The target was ferrous iron transport protein A from Rhodococcus sp. D2-41.

Target sequence: MNLPRRRGGTGLAAAQVGVLVRLGAVEVDGTERLRLAEFGLRPGAVVTVLSHTAGGGRLVGFGANRIVLDRRTAGRLTVEGVA

Starting nanobody, numbered sequentially along its chain: QVQLVETGGGLVQTGGSLRLSCKASGRGFSRYAMGWFRQAPGKERDFVAKISGGDGSTTYADSVKGRFTISRDNASNMVYLLMNNLKPEDTAVYYCAAGLTLGDVPFRASIMQYWGQGTQVTVSS

In silico complex, binder last:
Amino acid sequence: MNLPRRRGGTGLAAAQVGVLVRLGAVEVDGTERLRLAEFGLRPGAVVTVLSHTAGGGRLVGFGANRIVLDRRTAGRLTVEGVA
Amino acid sequence: QVQLVETGGGLVQTGGSLRLSCKASGRGFSRYAMGWFRQAPGKERDFVAKISGGDGSTTYADSVKGRFTISRDNASNMVYLLMNNLKPEDTAVYYCAAGLTLGDVPFRASIMQYWGQGTQVTVSS
């Protein structure tokens, strides 16, 4: 169930652009975890990194929604392959 | 979906003041980071000011610090930009913009999801 973790960081920060991945553990503090859950970013969510943003962030798509996460936050969202 | 409509632009003399307004429609306004950008002819849209969706913290471009103030009213879905001590180099079309962000994300035009149509501000010498 584990994806390679070293391409440009860890977790979602390391995901290849355009590749569907599934969120695992969301390793951020409770306040940030609640905000992510409000957006629909919880364990089991299927997401795609759409692009890298200035400053090392990630534009993340999930359904019709988009959010920009800084690299630290994206790195704390663990991921696994969908297949 | 978020729709944004700017008002309050116009012609003003150097040293004058204007207040721009941005009315947001759609659900979840309070969750969005809101910002003002400006574009002079032949240039890219430049960041002016940001106000975060969560704690309401603000950030300004160096060129406007001390002169411009961004604020928001979540009850009325409004964002404002108070522009004091205007200079000719402030002449531009001003755009309201919205995006979802989490963490320390640099505010640039490329990360905004929704844009208003813009309002012209012209500062004469």
């Amino acid at each position: 169930m584990n994806l390679p973790r070293r391409r440009g960081g860890t977790g979602l920060a390391a995901a290849q652009v355009g590749v569907l991945v599934r969120l695992g553990a969301v390793e951020v503090d409770g306040t940030e975890r609640l905000r992510l859950a409000e957006f629909g970013l919880r364990p089991g969510a299927v997401v795609t990194v759409l692009s890298h943003t200035a400053g090392g962030g990630r534009l993340v798509g999930f359904g019709a929604n988009r959010i920009v996460l800084d690299r630290r936050t994206a790195g704390r969202l663990t991921v696994e392959g969908v297949a | 979906q978020v729709q944004l409509v700017e008002t309050g632009g116009g012609l003003v003399q150097t040293g004058g003041s204007l207040r721009l307004s941005c009315k947001a429609s759609g659900r979840g306004f309070s969750r969005y980071a809101m910002g003002w950008f400006r574009q002079a002819p032949g240039k890219e849209r430049d960041f002016v000011a940001k106000i975060s969706g969560g704690d309401g913290s603000t950030t300004y471009a160096d060129s406007v610090k001390g002169r411009f103030t961004i604020s928001r009213d979540n009850a009325s879905n409004m964002v404002y930009l108070l522009m004091n001590n205007l200079k000719p180099e402030d002449t531009a079309v001003y755009y309201c913009a919205a995006g979802l962000t989490l963490g320390d994300v640099p505010f640039r035009a490329s990360i905004m999801q929704y844009w208003g149509q813009g309002t012209q501000v012209t500062v004469s010498s």

All structures and outcomes here were computed rather than measured, so they remain unverified predictions.

The first round made the edit L102I in the nanobody's CDR3. Leu102 lay against the target's Arg35, Leu36 and Thr73, with backbone hydrogen bonds to Val68 and Asp70. The prediction was essentially unchanged, and the starting design remained the template. Ile102 kept those bonds, left Leu36 and reached the target's Glu32, Phe39, Ile67 and Leu69, apparently an even trade between similar hydrophobic side chains.

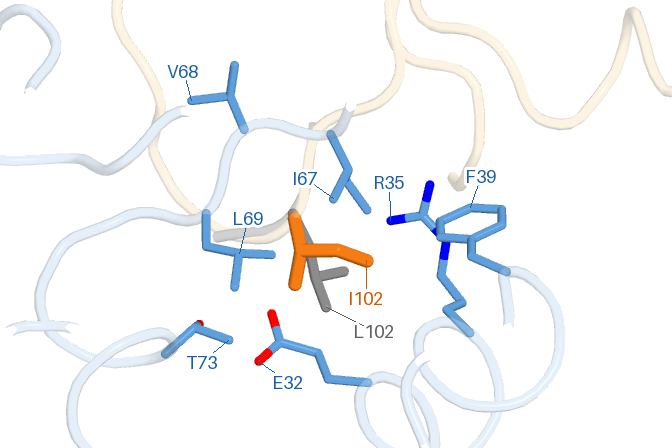
L102I near target Arg35, Phe39, Ile67 and Leu69, with the old side chain gray, the new one orange and target residues blue. Only one of the repeated predictions is pictured each time, with dashes for its possible hydrogen bonds; the text counts only contacts that most of the models share.

Next came R31N in CDR1, where Arg31 rested on the target's Phe39. This was computed to be neutral and was not kept. Asn31 still met Phe39 and added a hydrogen bond to the target's Glu38, which may only have made up for losing the positive charge near that acid.

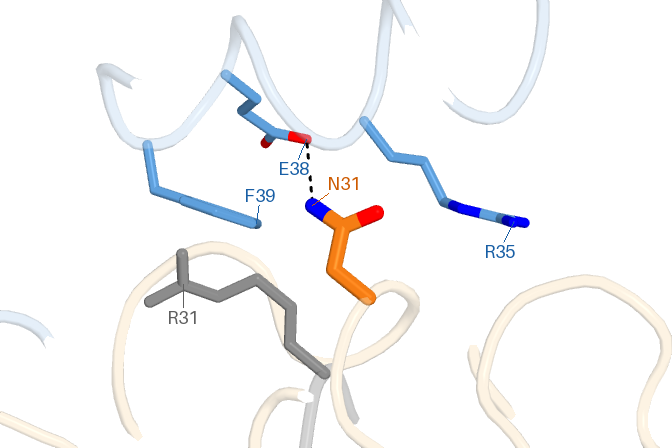
R31N beside target Arg35, Glu38 and Phe39.

Round three combined G54Y/L102Y/G103R. Gly54 in CDR2 grazed the target's Arg35, Gly103 grazed its Asp70 and Thr73, and Leu102 held the contacts described above. The result was a large predicted loss, leaving the template as it was. No reliable binding arrangement emerged, so the cause could not be traced, although so much added bulk may have crowded the interface.

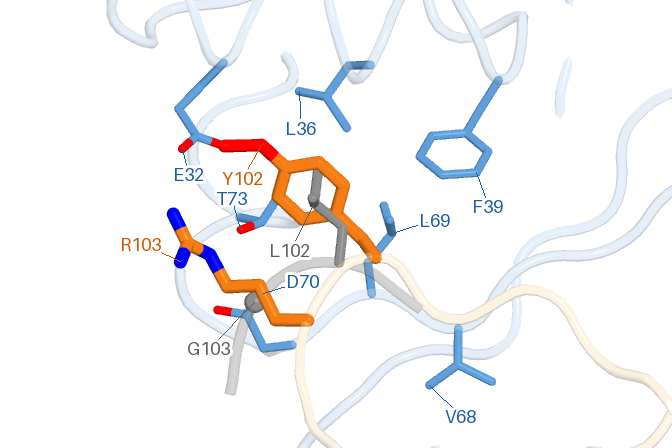
L102Y and G103R with target Leu36, Phe39, Asp70 and Thr73.

I111R replaced a CDR3 isoleucine that leaned on the target's Val68. It was computed to be strongly unfavorable and was dropped. The complex could not be modelled with confidence; presumably a long, charged side chain was a poor partner for this nonpolar spot.

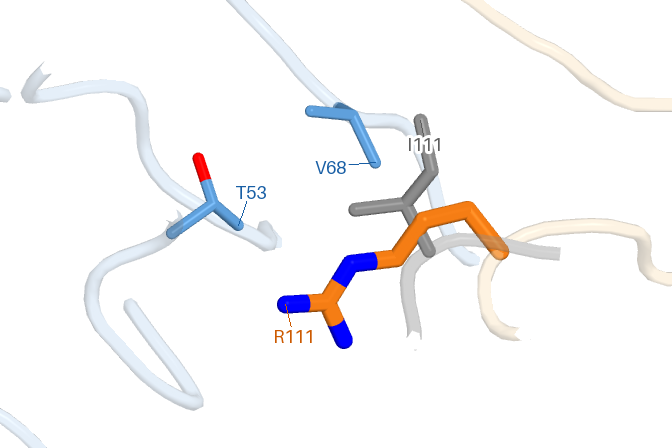
I111R near target Thr53 and Val68.

The fifth round made T101W/R108E/I111V, all in CDR3. Thr101 only brushed the target's Arg35, Ile67 and Val68, while Arg108 touched its Ala54 and Ile111 its Val68. Together the edits gave a predicted gain and became the template. Trp101 settled against Val68, Glu108 met the target's Thr53 and hydrogen-bonded to the Ala54 backbone, and Val111 reached its Leu59 as well as Val68. Broader nonpolar cover and the new bond could both have helped, but no edit was tested alone.

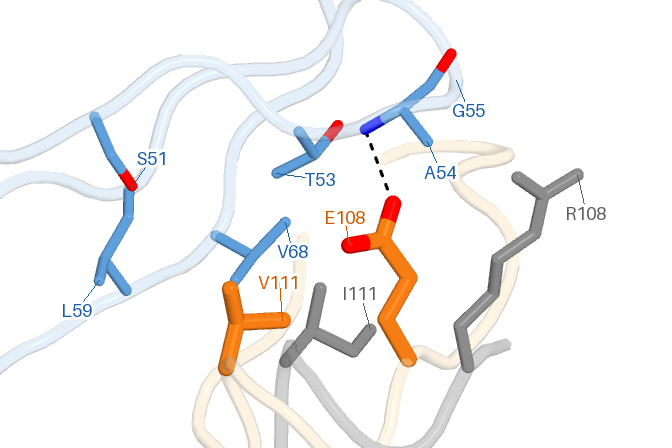
I111V and R108E with target Thr53, Ala54, Leu59 and Val68.

L102I was then tried on this template, in which Leu102 contacted the target's Arg35, Leu36 and Leu69. This time it was computed to be favorable and was carried forward. Ile102 retained its backbone bonds and touched the target's Leu36, Phe39, Ile67, Leu69 and Thr73, though some CDR3 contacts with Thr53 and Gly55 lapsed. The branched side chain seemed to fit this hydrophobic pocket between helix and strand better. Given the first round, that advantage probably depended on the surrounding loop.

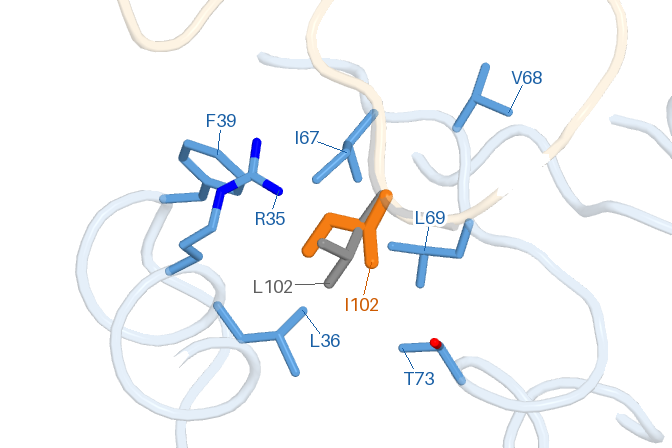
L102I among target Leu36, Phe39, Ile67, Leu69 and Thr73.

Round seven tested V105F at a CDR3 valine that sat against the target's Gly57, Val68 and Asp70. A large predicted loss followed, and valine stayed. Phe105 exchanged Gly57 for the target's Leu69, while the binder's Glu108 lost its hold on Ala54 and Val111 left Leu59. The ring was probably too big, prying the adjoining part of the loop off the target.

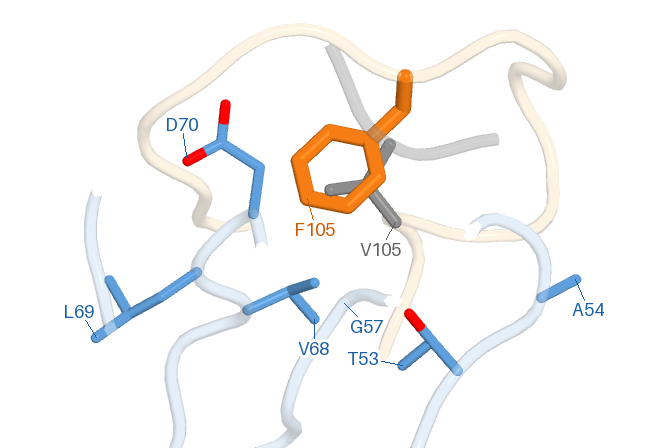
V105F near target Ala54, Gly57, Val68, Leu69 and Asp70.

L100M altered a CDR3 leucine that lay on the target's Phe39 and Ile67 and bonded backbone to backbone with Val68. It made no appreciable predicted difference, so leucine was retained. Met100 preserved these contacts and extended to the target's Asn65, but the binder's Ile102 slipped away from Leu36 and Ile67. Either flexible hydrophobic residue appeared to serve.

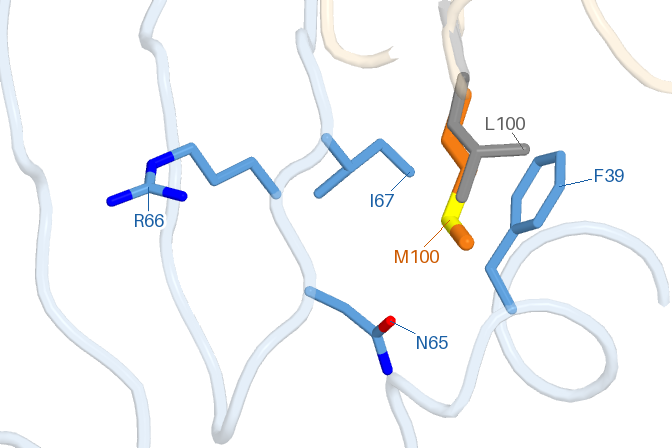
L100M with target Phe39, Asn65 and Ile67.

In round nine the edits were R31L/G54S/W101I. Arg31 touched the target's Phe39, Gly54 skimmed its Arg35, and Trp101 covered its Val68 while making a backbone hydrogen bond to Arg35. The set was computed to be unfavorable and was discarded. Leu31 met Arg35 and Phe39, but Ser54 found no lasting partner, Ile101 scarcely reached Val68, and the binder's Glu108 came off Ala54. The weakened CDR3 contacts were a plausible cause, though no single edit could be blamed.

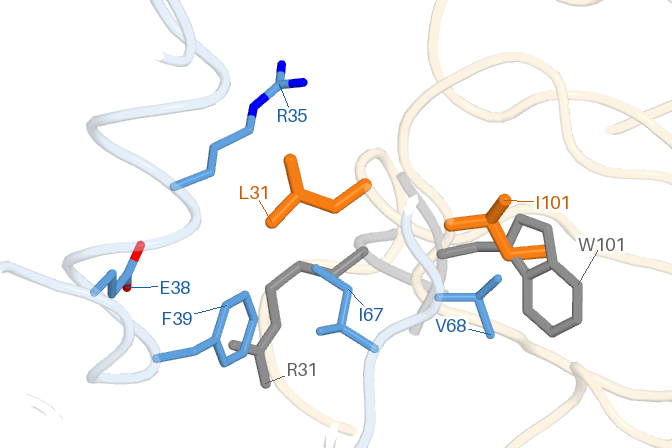
R31L and W101I near target Arg35, Phe39 and Val68.

G54Q/L100Y/I102V followed. Gly54 was at the fringe of the target's Arg35, Leu100 lay on its Phe39 and Ile67, and Ile102 filled the neighboring pocket. The predicted loss was large, and the template stood. Gln54 remained peripheral and Tyr100 added a hydrogen bond to Arg35, but Val102 no longer reached Phe39, Ile67 or Thr73, and the binder's Glu108 lost its bond to Ala54. An underfilled pocket may have contributed, with the backbone bonds intact but insufficient.

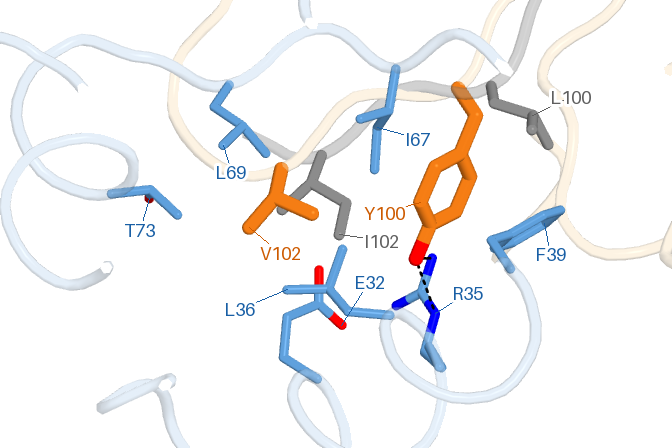
I102V and L100Y with target Arg35, Leu36, Phe39 and Ile67.

Round eleven introduced G99I at a CDR3 glycine with no consistent target contact. This was a predicted gain, and the design became the template. Ile99 lay against the target's Arg66, and the binder's Gln113 gained contact with Asn65 and a hydrogen bond to the Ala64 backbone. The binder's Val105 shifted from Val68 to Gly55. Isoleucine likely covered the nonpolar stem of the arginine and may also have stiffened the base of the loop.

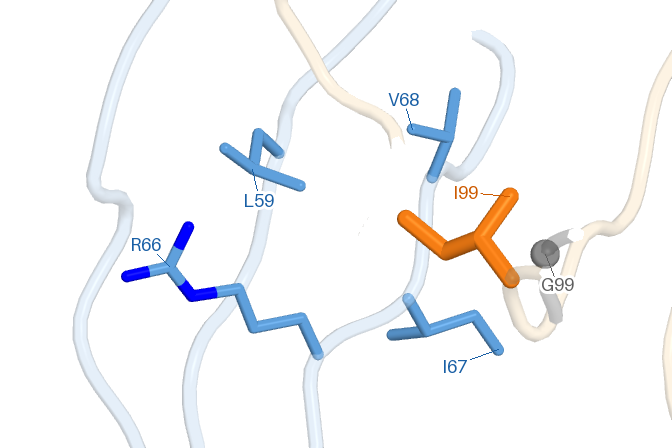
G99I near target Leu59, Arg66, Ile67 and Val68.

D104N removed the charge from a CDR3 aspartate in only glancing contact with the target's Asp70. The computed outcome was much the same, and the edit was left out. Asn104 was equally detached, suggesting that this side chain mattered little, even with a target acid nearby.

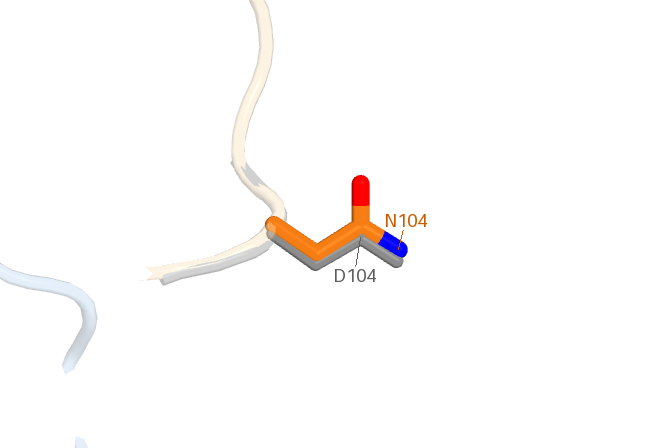
D104N, with no target residue close enough to be drawn.

The thirteenth round brought R31K/L100E/P106A. Arg31 touched the target's Phe39 and hydrogen-bonded to its Glu38 backbone, Leu100 lay on Phe39 and Ile67, and Pro106 in CDR3 met Ala54. Computed to be highly unfavorable, the combination was set aside. Lys31 lacked the Glu38 bond, Ala106 had no stable contact, and Glu100 kept leucine's partners. Placing a carboxylate against those hydrophobic residues was probably costly, though losing the rigid proline could also have mattered.

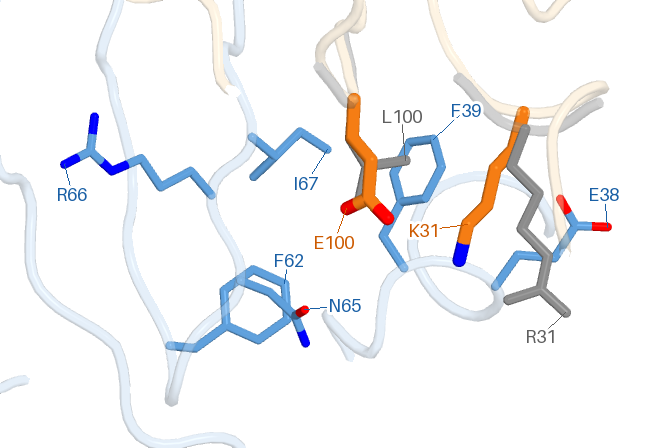
L100E and R31K with target Glu38, Phe39 and Ile67.

R31S/W101E/Q113S came next. Arg31 engaged the target's Glu38 and Phe39, and Trp101 its Val68. Gln113 in CDR3 ran along the target's Asn65 and Arg66, hydrogen-bonding to the backbone of Ala64 and Arg66. The outcome was a large predicted loss, so none was adopted. Ser31 kept Phe39 and made a backbone bond to Arg35, but Glu101 and Ser113 hardly reached the target. The binder's Ile99 also left Arg66, and Ile102 left Phe39 and Ile67. The shorter side chains likely loosened several anchors at once.

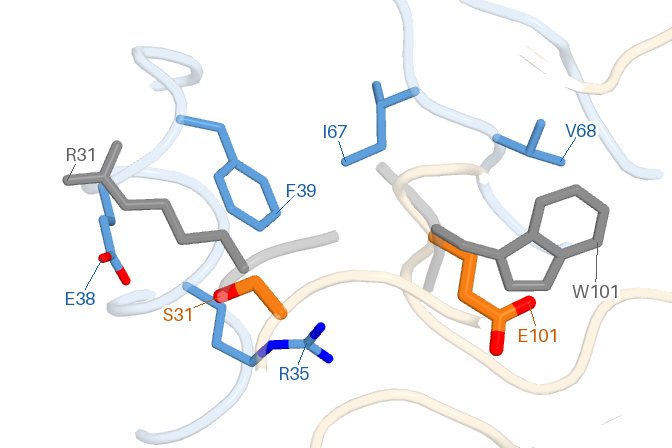
R31S and W101E near target Arg35, Glu38, Phe39 and Val68.

Round fifteen made E108F, where Glu108 touched the target's Ala54 and hydrogen-bonded to its backbone. On its own this produced a large predicted loss, and glutamate was kept. Phe108 still touched Ala54 but could not form the bond, and the binder's Val105 lost Gly55. This site appeared to prefer a polar partner for its backbone over a hydrophobic ring.

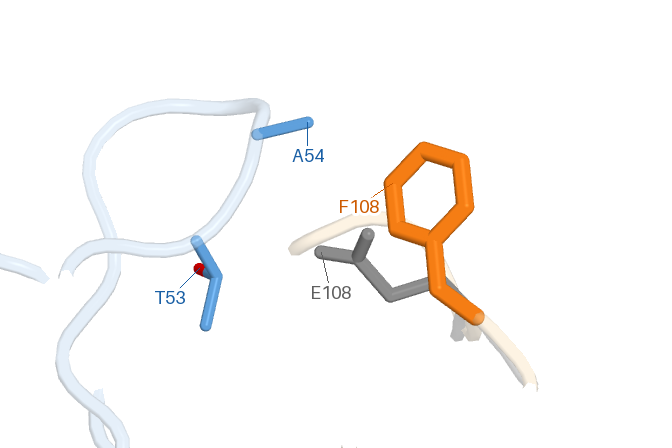
E108F beside target Thr53 and Ala54.

Another round joined G53K/W101V/I102H. The binder's Gly53 in CDR2 just brushed the target's Arg35, Trp101 rested on Val68, and Ile102 occupied its pocket. The edits were computed to be unfavorable and were not retained. Lys53 and Val101 made only faint contacts. His102 hydrogen-bonded to the target's Glu32 but gave up Phe39, Ile67 and Leu69. The new bond probably did not repay the lost hydrophobic contact, although the edits were not separated.

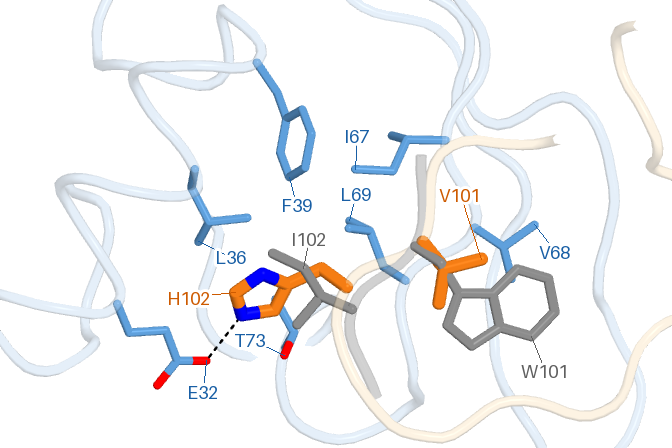
I102H and W101V with target Glu32, Leu36, Phe39 and Val68.

The best design was the template from round eleven, carrying G99I/T101W/L102I/R108E/I111V. It represented a large predicted gain over the start, with a confidently modelled interface.

Final sequence: QVQLVETGGGLVQTGGSLRLSCKASGRGFSRYAMGWFRQAPGKERDFVAKISGGDGSTTYADSVKGRFTISRDNASNMVYLLMNNLKPEDTAVYYCAAILWIGDVPFEASVMQYWGQGTQVTVSS

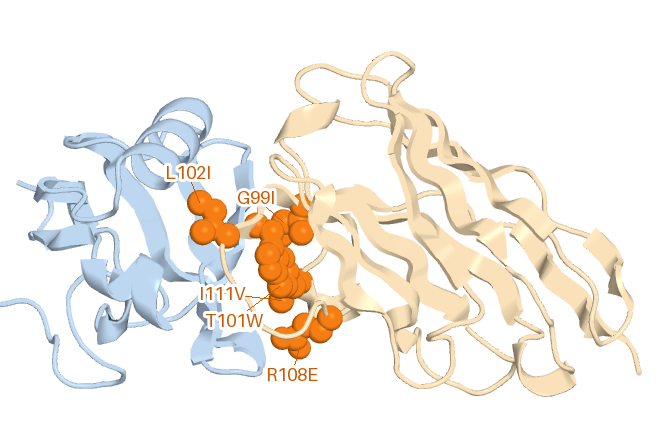
The final complex, with the target pale blue, the binder pale orange and side chains that differ from the start shown as orange spheres.

The predictions favored a CDR3 laid along the target's strand, with the backbones of binder residues 100 and 102 bonded to Val68 and Asp70. Position 100 suited leucine or methionine against the target's Phe39 and Ile67, and position 102 did best with isoleucine in the pocket of Leu36, Phe39, Ile67, Leu69 and Thr73. Isoleucine at 99 covered the target's Arg66. Trp101 and Val111 covered its Val68, although their support came only from combined edits.

Around that core, the predictions favored a compact valine at binder position 105 and a glutamate at 108 able to bond to the target's Ala54 backbone. Pro106 on Ala54 and Gln113 along Ala64 to Arg66 also contacted the target, but were only changed in groups. Binder positions 31 and 104 both tolerated asparagine.

The clearest things to avoid were arginine at binder position 111 and phenylalanine at 105 or 108. Combined edits also cautioned against acids at 100 or 101, shrinking Trp101, and smaller or polar residues at 102. Extra hydrogen bonds to the target's helix brought no predicted gain in the designs that formed them.